The target is MafK (isoform X1) from the European hedgehog, Erinaceus europaeus, a basic leucine zipper transcription factor.

Target sequence: MTTTPKPSKVFKVKKESGDKGPALSDAELVSMSVRELNQHLRGLGKEEVVRLKQRRRTLKNRGYAASCRIKRVTQRAELERQRGELQREVEKLARENGSMRRELDALRAKYEALQTFARTVARGPGKAAGTSVITIVTSAQLAASVPCSAAS

The site is helical and extended. One end is rich in arginine and lysine, while the other presents the nonpolar target residues L79, L86, V90 and L93. A 93-residue minibinder lays two helices along it.

Starting binder: MNNLEKLEALLKLLIRLGLLGKKAKKVEKKAEKVMKKREKFMKKVEDNDDDDDDDDDDKDEEIEKEYADVEKASDELEEEMEEIAEMMKAIRQ

Predicted complex (target, then binder):
Amino acid sequence: MTTTPKPSKVFKVKKESGDKGPALSDAELVSMSVRELNQHLRGLGKEEVVRLKQRRRTLKNRGYAASCRIKRVTQRAELERQRGELQREVEKLARENGSMRRELDALRAKYEALQTFARTVARGPGKAAGTSVITIVTSAQLAASVPCSAAS
Amino acid sequence: MNNLEKLEALLKLLIRLGLLGKKAKKVEKKAEKVMKKREKFMKKVEDNDDDDDDDDDDKDEEIEKEYADVEKASDELEEEMEEIAEMMKAIRQ
Repeated sequence: MTTTPKPSKVFKVKKESGDKGPALSDAELVSMSVRELNQHLRGLGKEEVVRLKQRRRTLKNRGYAASCRIKRVTQRAELERQRGELQREVEKLARENGSMRRELDALRAKYEALQTFARTVARGPGKAAGTSVITIVTSAQLAASVPCSAAS
Repeated sequence: MNNLEKLEALLKLLIRLGLLGKKAKKVEKKAEKVMKKREKFMKKVEDNDDDDDDDDDDKDEEIEKEYADVEKASDELEEEMEEIAEMMKAIRQ
């Protein structure tokens, strides 16, 4: 029992519009400016003009209320979604940058220790007047490979 | 881009989104004022005995113009939100 027809679907509205000739549809009535409407209604009885203007106001009221409330909520929700998404990406990149910086500093320290050791060895053991102790911190025990993560 | 350049670009977009949020709040306040003005006008028209129609026409035009201004501001917000989404996509590549 799936009744999904649009019950308000109408085939023709000719009977509804017969009392004023070429009737203005709801869409036409709403789309006209006040000036255009007044020009269109020139010469009609005052009672009919008032009725049409009141009908137009009612239709616009329904459209304004629905559109304004929905758009307001939707726009704010989307802005918050975008902001949340962007905030998470910023935090992720900041963590990755911090991690890579710490890794780089550690490798740089090991490289500098190796350089110091190499300079001590290149001078030859007999050149340093008993100060080779300083190079003990150069225990670069086959440090991890140099990271090549700088390229982008 | 490298990670630092991406981070800087995304931070600029985050600031821009914050400013856009303030604009959205202003548009919301304006929309509420126009809605209240329209509701008050509708009630006045329903309650009156046949007041001057020319004044009602002028009020109709005023309210319709104010609503159009709100819609235009809302559309500008949408365009800026779309720009930011495109820039985010470009930065992530």

All structures and binding effects here come from computation and have not been tested experimentally. Each variant is compared with the parent sequence, the best design up to that point. Mutations always refer to the binder.

## Variant 1: F41Y+S74N

Binder F41 rests on target R57, and binder S74 touches target K71 and hydrogen bonds to Q75. The model says F41Y+S74N weakens the interface. Y41 adds a hydrogen bond to target R57 and N74 keeps the serine's partners, so the contacts do not explain the decline.

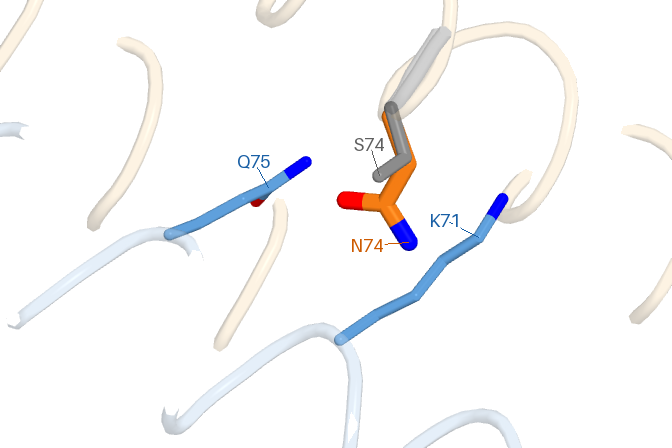
S74N beside target K71 and Q75, with the old side chain gray, the new one orange and target residues blue. The close-ups each come from a single predicted structure, whose polar contacts are dashed; the discussion ignores those that don't recur across predictions.

## Variant 2: M42D+M81Q

Binder M42 lies against target R57, T58 and N61, and binder M81 against target E78, L79 and Q82. With M42D+M81Q, the binder is expected to track the parent sequence closely. It sits differently, however, with D42 pairing with target R69 and Q81 adding a hydrogen bond to target Q82. These polar contacts may offset lost packing.

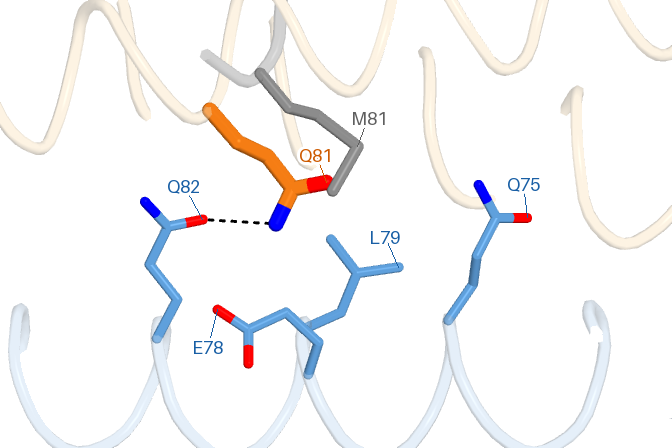
M81Q with target Q75, E78, L79 and Q82.

## Variant 3: E32N+Y67R

Binder E32 has no steady partner, while binder Y67 leans on target Y64. The E32N+Y67R variant is predicted to bind far worse, and the model cannot place it reliably. Losing an aromatic contact and becoming more positive beside a basic surface could both contribute.

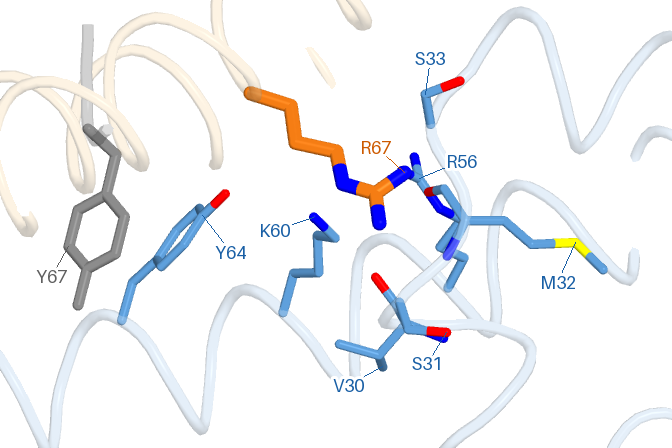
Y67R overlaid on the parent's pose, near target R56, K60 and Y64.

## Variant 4: L13I+L77M

Binder L13 and L77 only graze target L86 and Q75, respectively. In the model, L13I+L77M leaves interface strength about the same. Both new side chains meet those partners more fully, but other contacts slip, including binder S74 against target K71, perhaps canceling the gain.

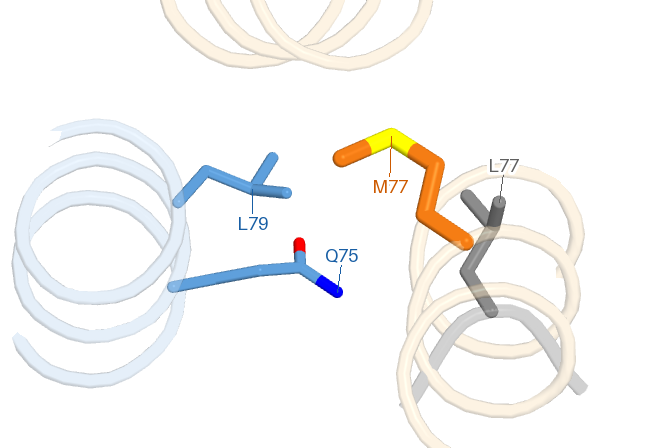
L77M with target Q75 and L79.

## Variant 5: L11I+F41Y

Binder L11 packs against target V90, and binder F41 against target R57. Carrying L11I+F41Y, the binder should stay level with the parent sequence, according to the prediction. I11 keeps its contact, while Y41 only brushes target R57. Since F41Y is tolerated here, suspicion for variant 1 shifts toward S74N, although neither is tested alone.

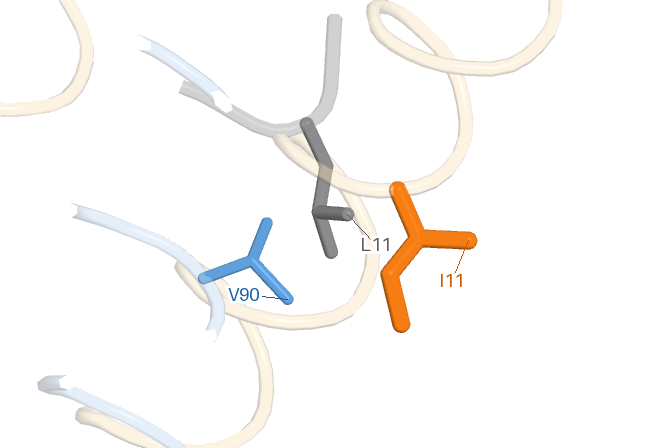
L11I next to target V90.

## Variant 6: N2Q+L11T

Binder N2 lies in a loop with no lasting target contact, and binder L11 meets target V90. The N2Q+L11T variant is computed to bind about as well. Q2 stays unengaged and the smaller T11 nearly loses target V90, suggesting that this contact is not essential.

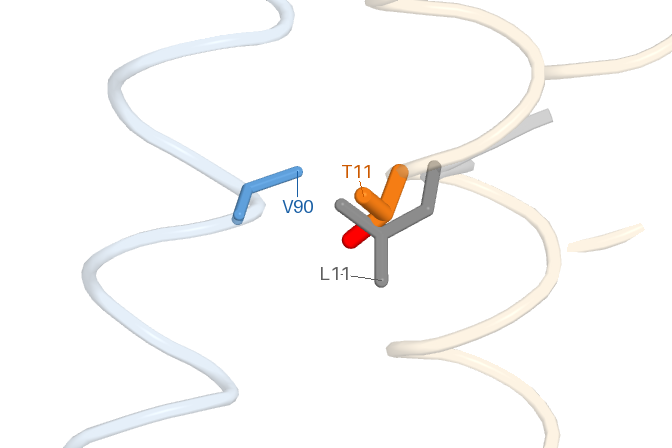
L11T next to target V90.

## Variant 7: A31L+D57Y

Binder A31 skims target C68. Binder D57 touches target V34, hydrogen bonds to N38 and forms a salt bridge with K53. The model says A31L+D57Y weakens binding. L31 now reaches target C68 and R72, but Y57 keeps only a faint touch on target K53. Losing the aspartate's polar network probably outweighs the added packing.

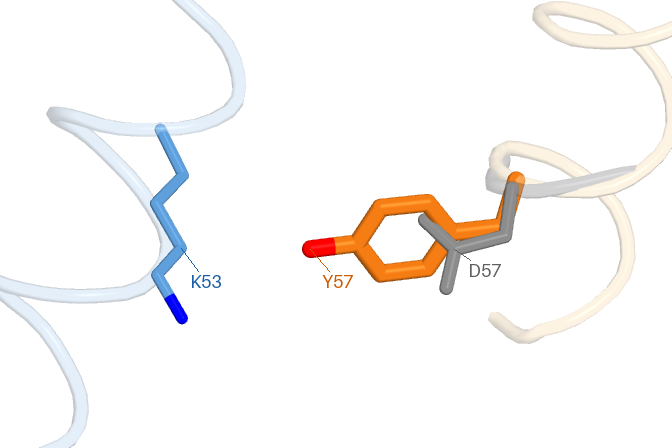
D57Y near target K53, with the parent overlaid on the variant's pose.

## Variant 8: L10F+E71Q

Binder L10 sits on target L86 and E89, and binder E71 pairs with target K71. With L10F+E71Q included, predicted binding stays close to the parent's. F10 extends to target L93, while neutral Q71 gives up the salt bridge. Either the effects balance or both are small.

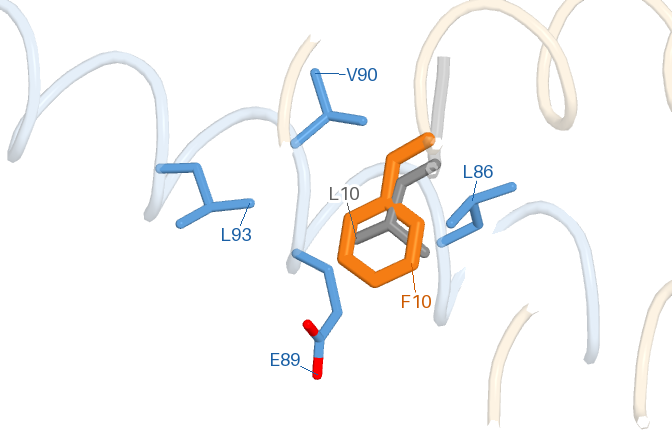
L10F among target L86, E89, V90 and L93.

## Variant 9: E61D+E78R

Binder E61 contacts target V34, and binder E78 lightly touches target Q75. The E61D+E78R variant is predicted to bind worse. The shorter D61 loses its contact and R78 gains none. Reduced reach, or a positive charge near the target's basic stretch, may be responsible.

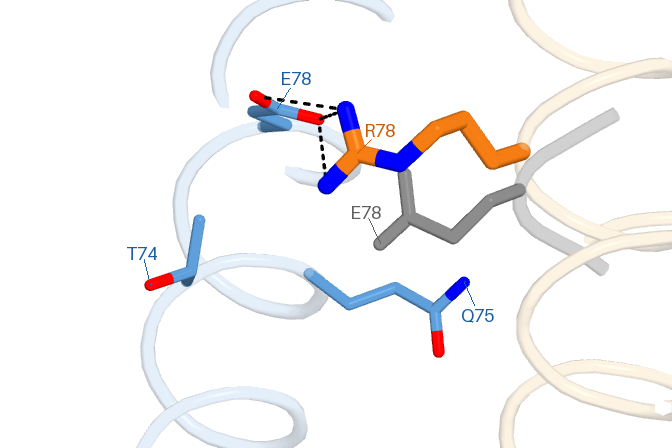
E78R with target T74, Q75 and E78.

## Variant 10: D60K+E71Y

Binder D60 and E71 form salt bridges with target R57 and K71, respectively. The model says D60K+E71Y greatly weakens the interface, and it finds no dependable arrangement. Because position 71 lost its charge harmlessly in variant 8, repulsion between binder K60 and target R57 is a likely cause, though the bulky tyrosine may contribute.

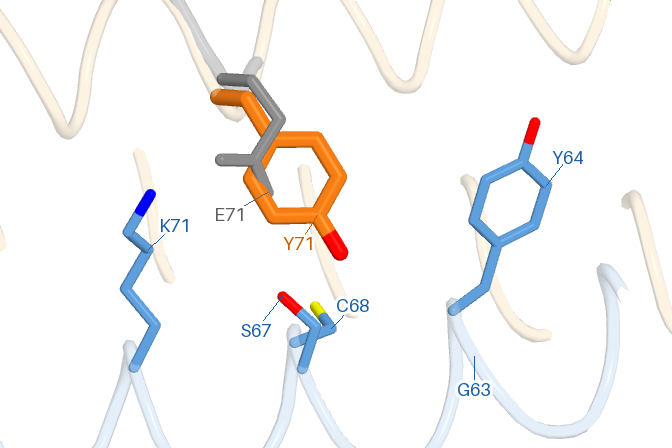
E71Y overlaid on the parent's pose, near target Y64, S67, C68 and K71.

## Variant 11: M42I+L77V

Binder M42 covers target R57, T58 and N61, while binder L77 hardly reaches target Q75. With M42I+L77V, the binder is expected to outbind the parent sequence. I42 keeps target R57 and N61, V77 settles against target Q75, and binder Y67 gains a hydrogen bond to target N61. The shorter, branched side chains may let the helices seat better. Both mutations enter the parent sequence.

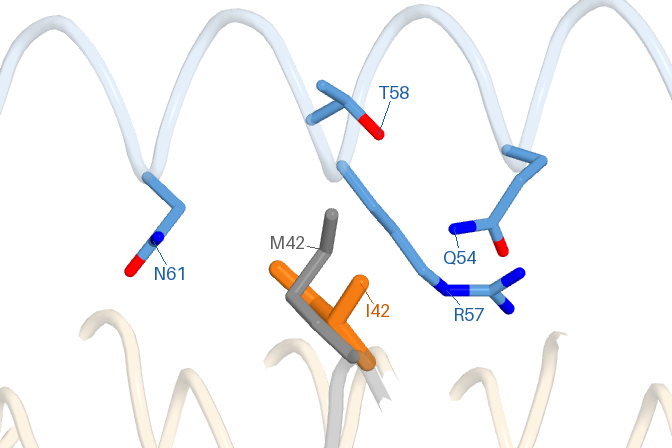
M42I with target Q54, R57, T58 and N61.

## Variant 12: Y67H+M88Y

Binder Y67 engages target N61 and Y64, and binder M88 lies on target E85 and L86. The Y67H+M88Y variant binds worse in the prediction, and its pose changes. H67 retains target Y64 but loses the hydrogen bond to N61, while Y88 packs against target L86 and hydrogen bonds to E89. Histidine's shorter reach or the added bulk at 88 could explain the decline.

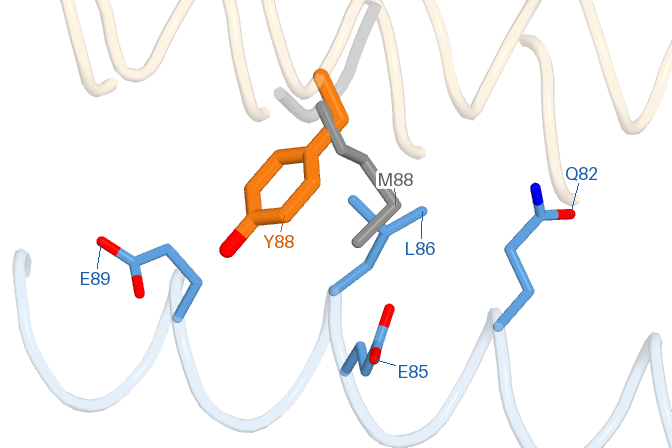
M88Y with target Q82, E85, L86 and E89.

## Variant 13: L7I+E32D

In the current parent, binder L7 touches target V90 and L93, and binder E32 pairs with target R72. The model says L7I+E32D strengthens the interface. I7 shifts to target L93 and A94, D32 keeps the salt bridge, and binder K6, L14 and L17 gain packing. The first helix plausibly fits more snugly, though neither mutation can be credited alone. Both are carried forward.

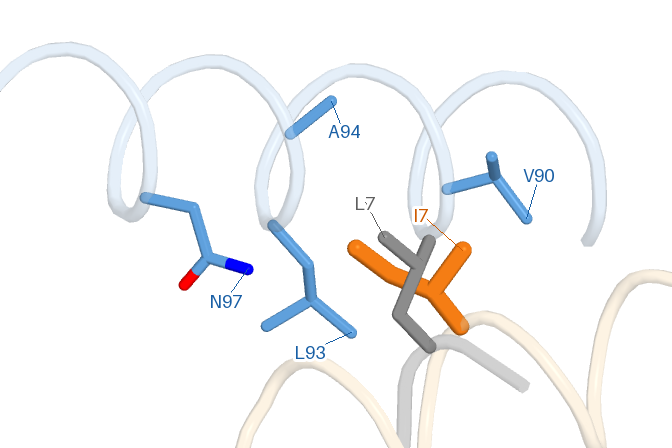
L7I among target V90, L93, A94 and N97.

## Variant 14: M35L+R38H

Binder M35 rests on target Y64 and A65, and binder R38 on target N61. With M35L+R38H included, the binder is predicted to outperform its parent. L35 also reaches target C68, and H38 lies against target R57, K60 and N61. Fuller packing and less positive charge beside basic residues may both help. This pair joins the parent sequence.

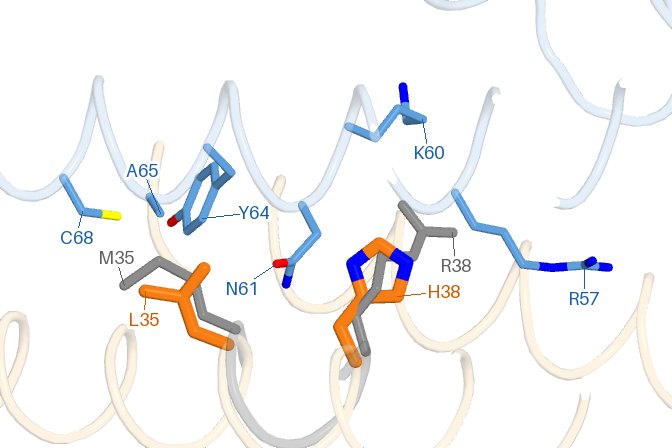
M35L+R38H with target R57, K60, N61, Y64, A65 and C68.

## Variant 15: L35I+E71R

Binder L35 fits against target Y64, A65 and C68, while binder E71 now only grazes target Y64. The L35I+E71R variant is computed to bind far worse. The binder repositions, leaving I35 on target R72 and R71 without a stable partner. Isoleucine's branching may suit the original patch poorly, or the basic surface may repel the arginine.

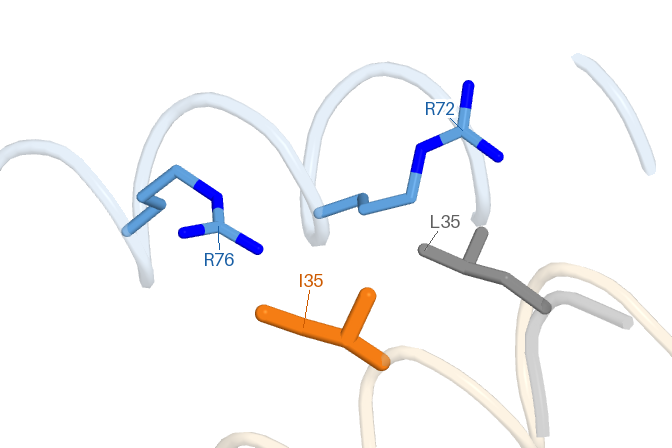
L35I near target R72 and R76, with the parent overlaid on the variant's pose.

## The resulting design

The best design is variant 14, carrying L7I+E32D+M35L+R38H+M42I+L77V. It is predicted to bind far better than the starting binder, with a confidently modeled interface.

Final binder: MNNLEKIEALLKLLIRLGLLGKKAKKVEKKADKVLKKHEKFIKKVEDNDDDDDDDDDDKDEEIEKEYADVEKASDEVEEEMEEIAEMMKAIRQ

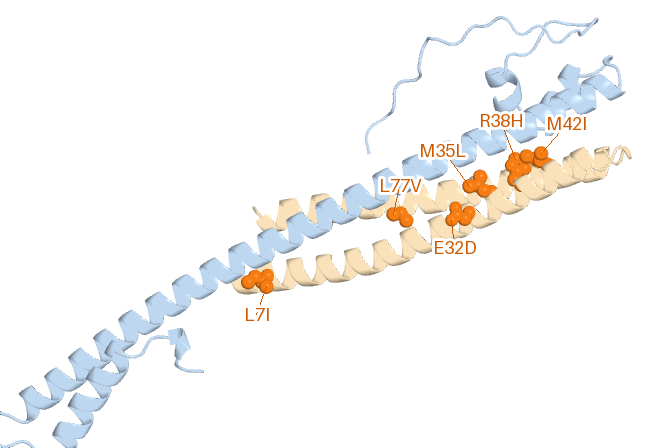
The final complex, with the target pale blue, the binder pale orange and mutated side chains as orange spheres.

## What this target wants

Along the zipper, the predictions favor nonpolar side chains at binder positions 7, 10, 14, 17, 20, 81 and 88, covering target L79, L86, V90 and L93. There is some latitude, as F10, T11 and Q81 all appear in variants with little predicted change.

Along the basic stretch, they favor acids at binder 28, 32, 57, 60, 64, 75 and 78, facing target K53, R56, R57, K71, R72 and R76. Among these charges, binder L35, H38, I42 and Y67 supply close packing around target R57, N61 and Y64.

The predictions argue against adding positive charge at binder 60, 67, 71 or 78, replacing Y67, or trading D57 for an aromatic. Because every mutation comes with a partner, these preferences remain inferences.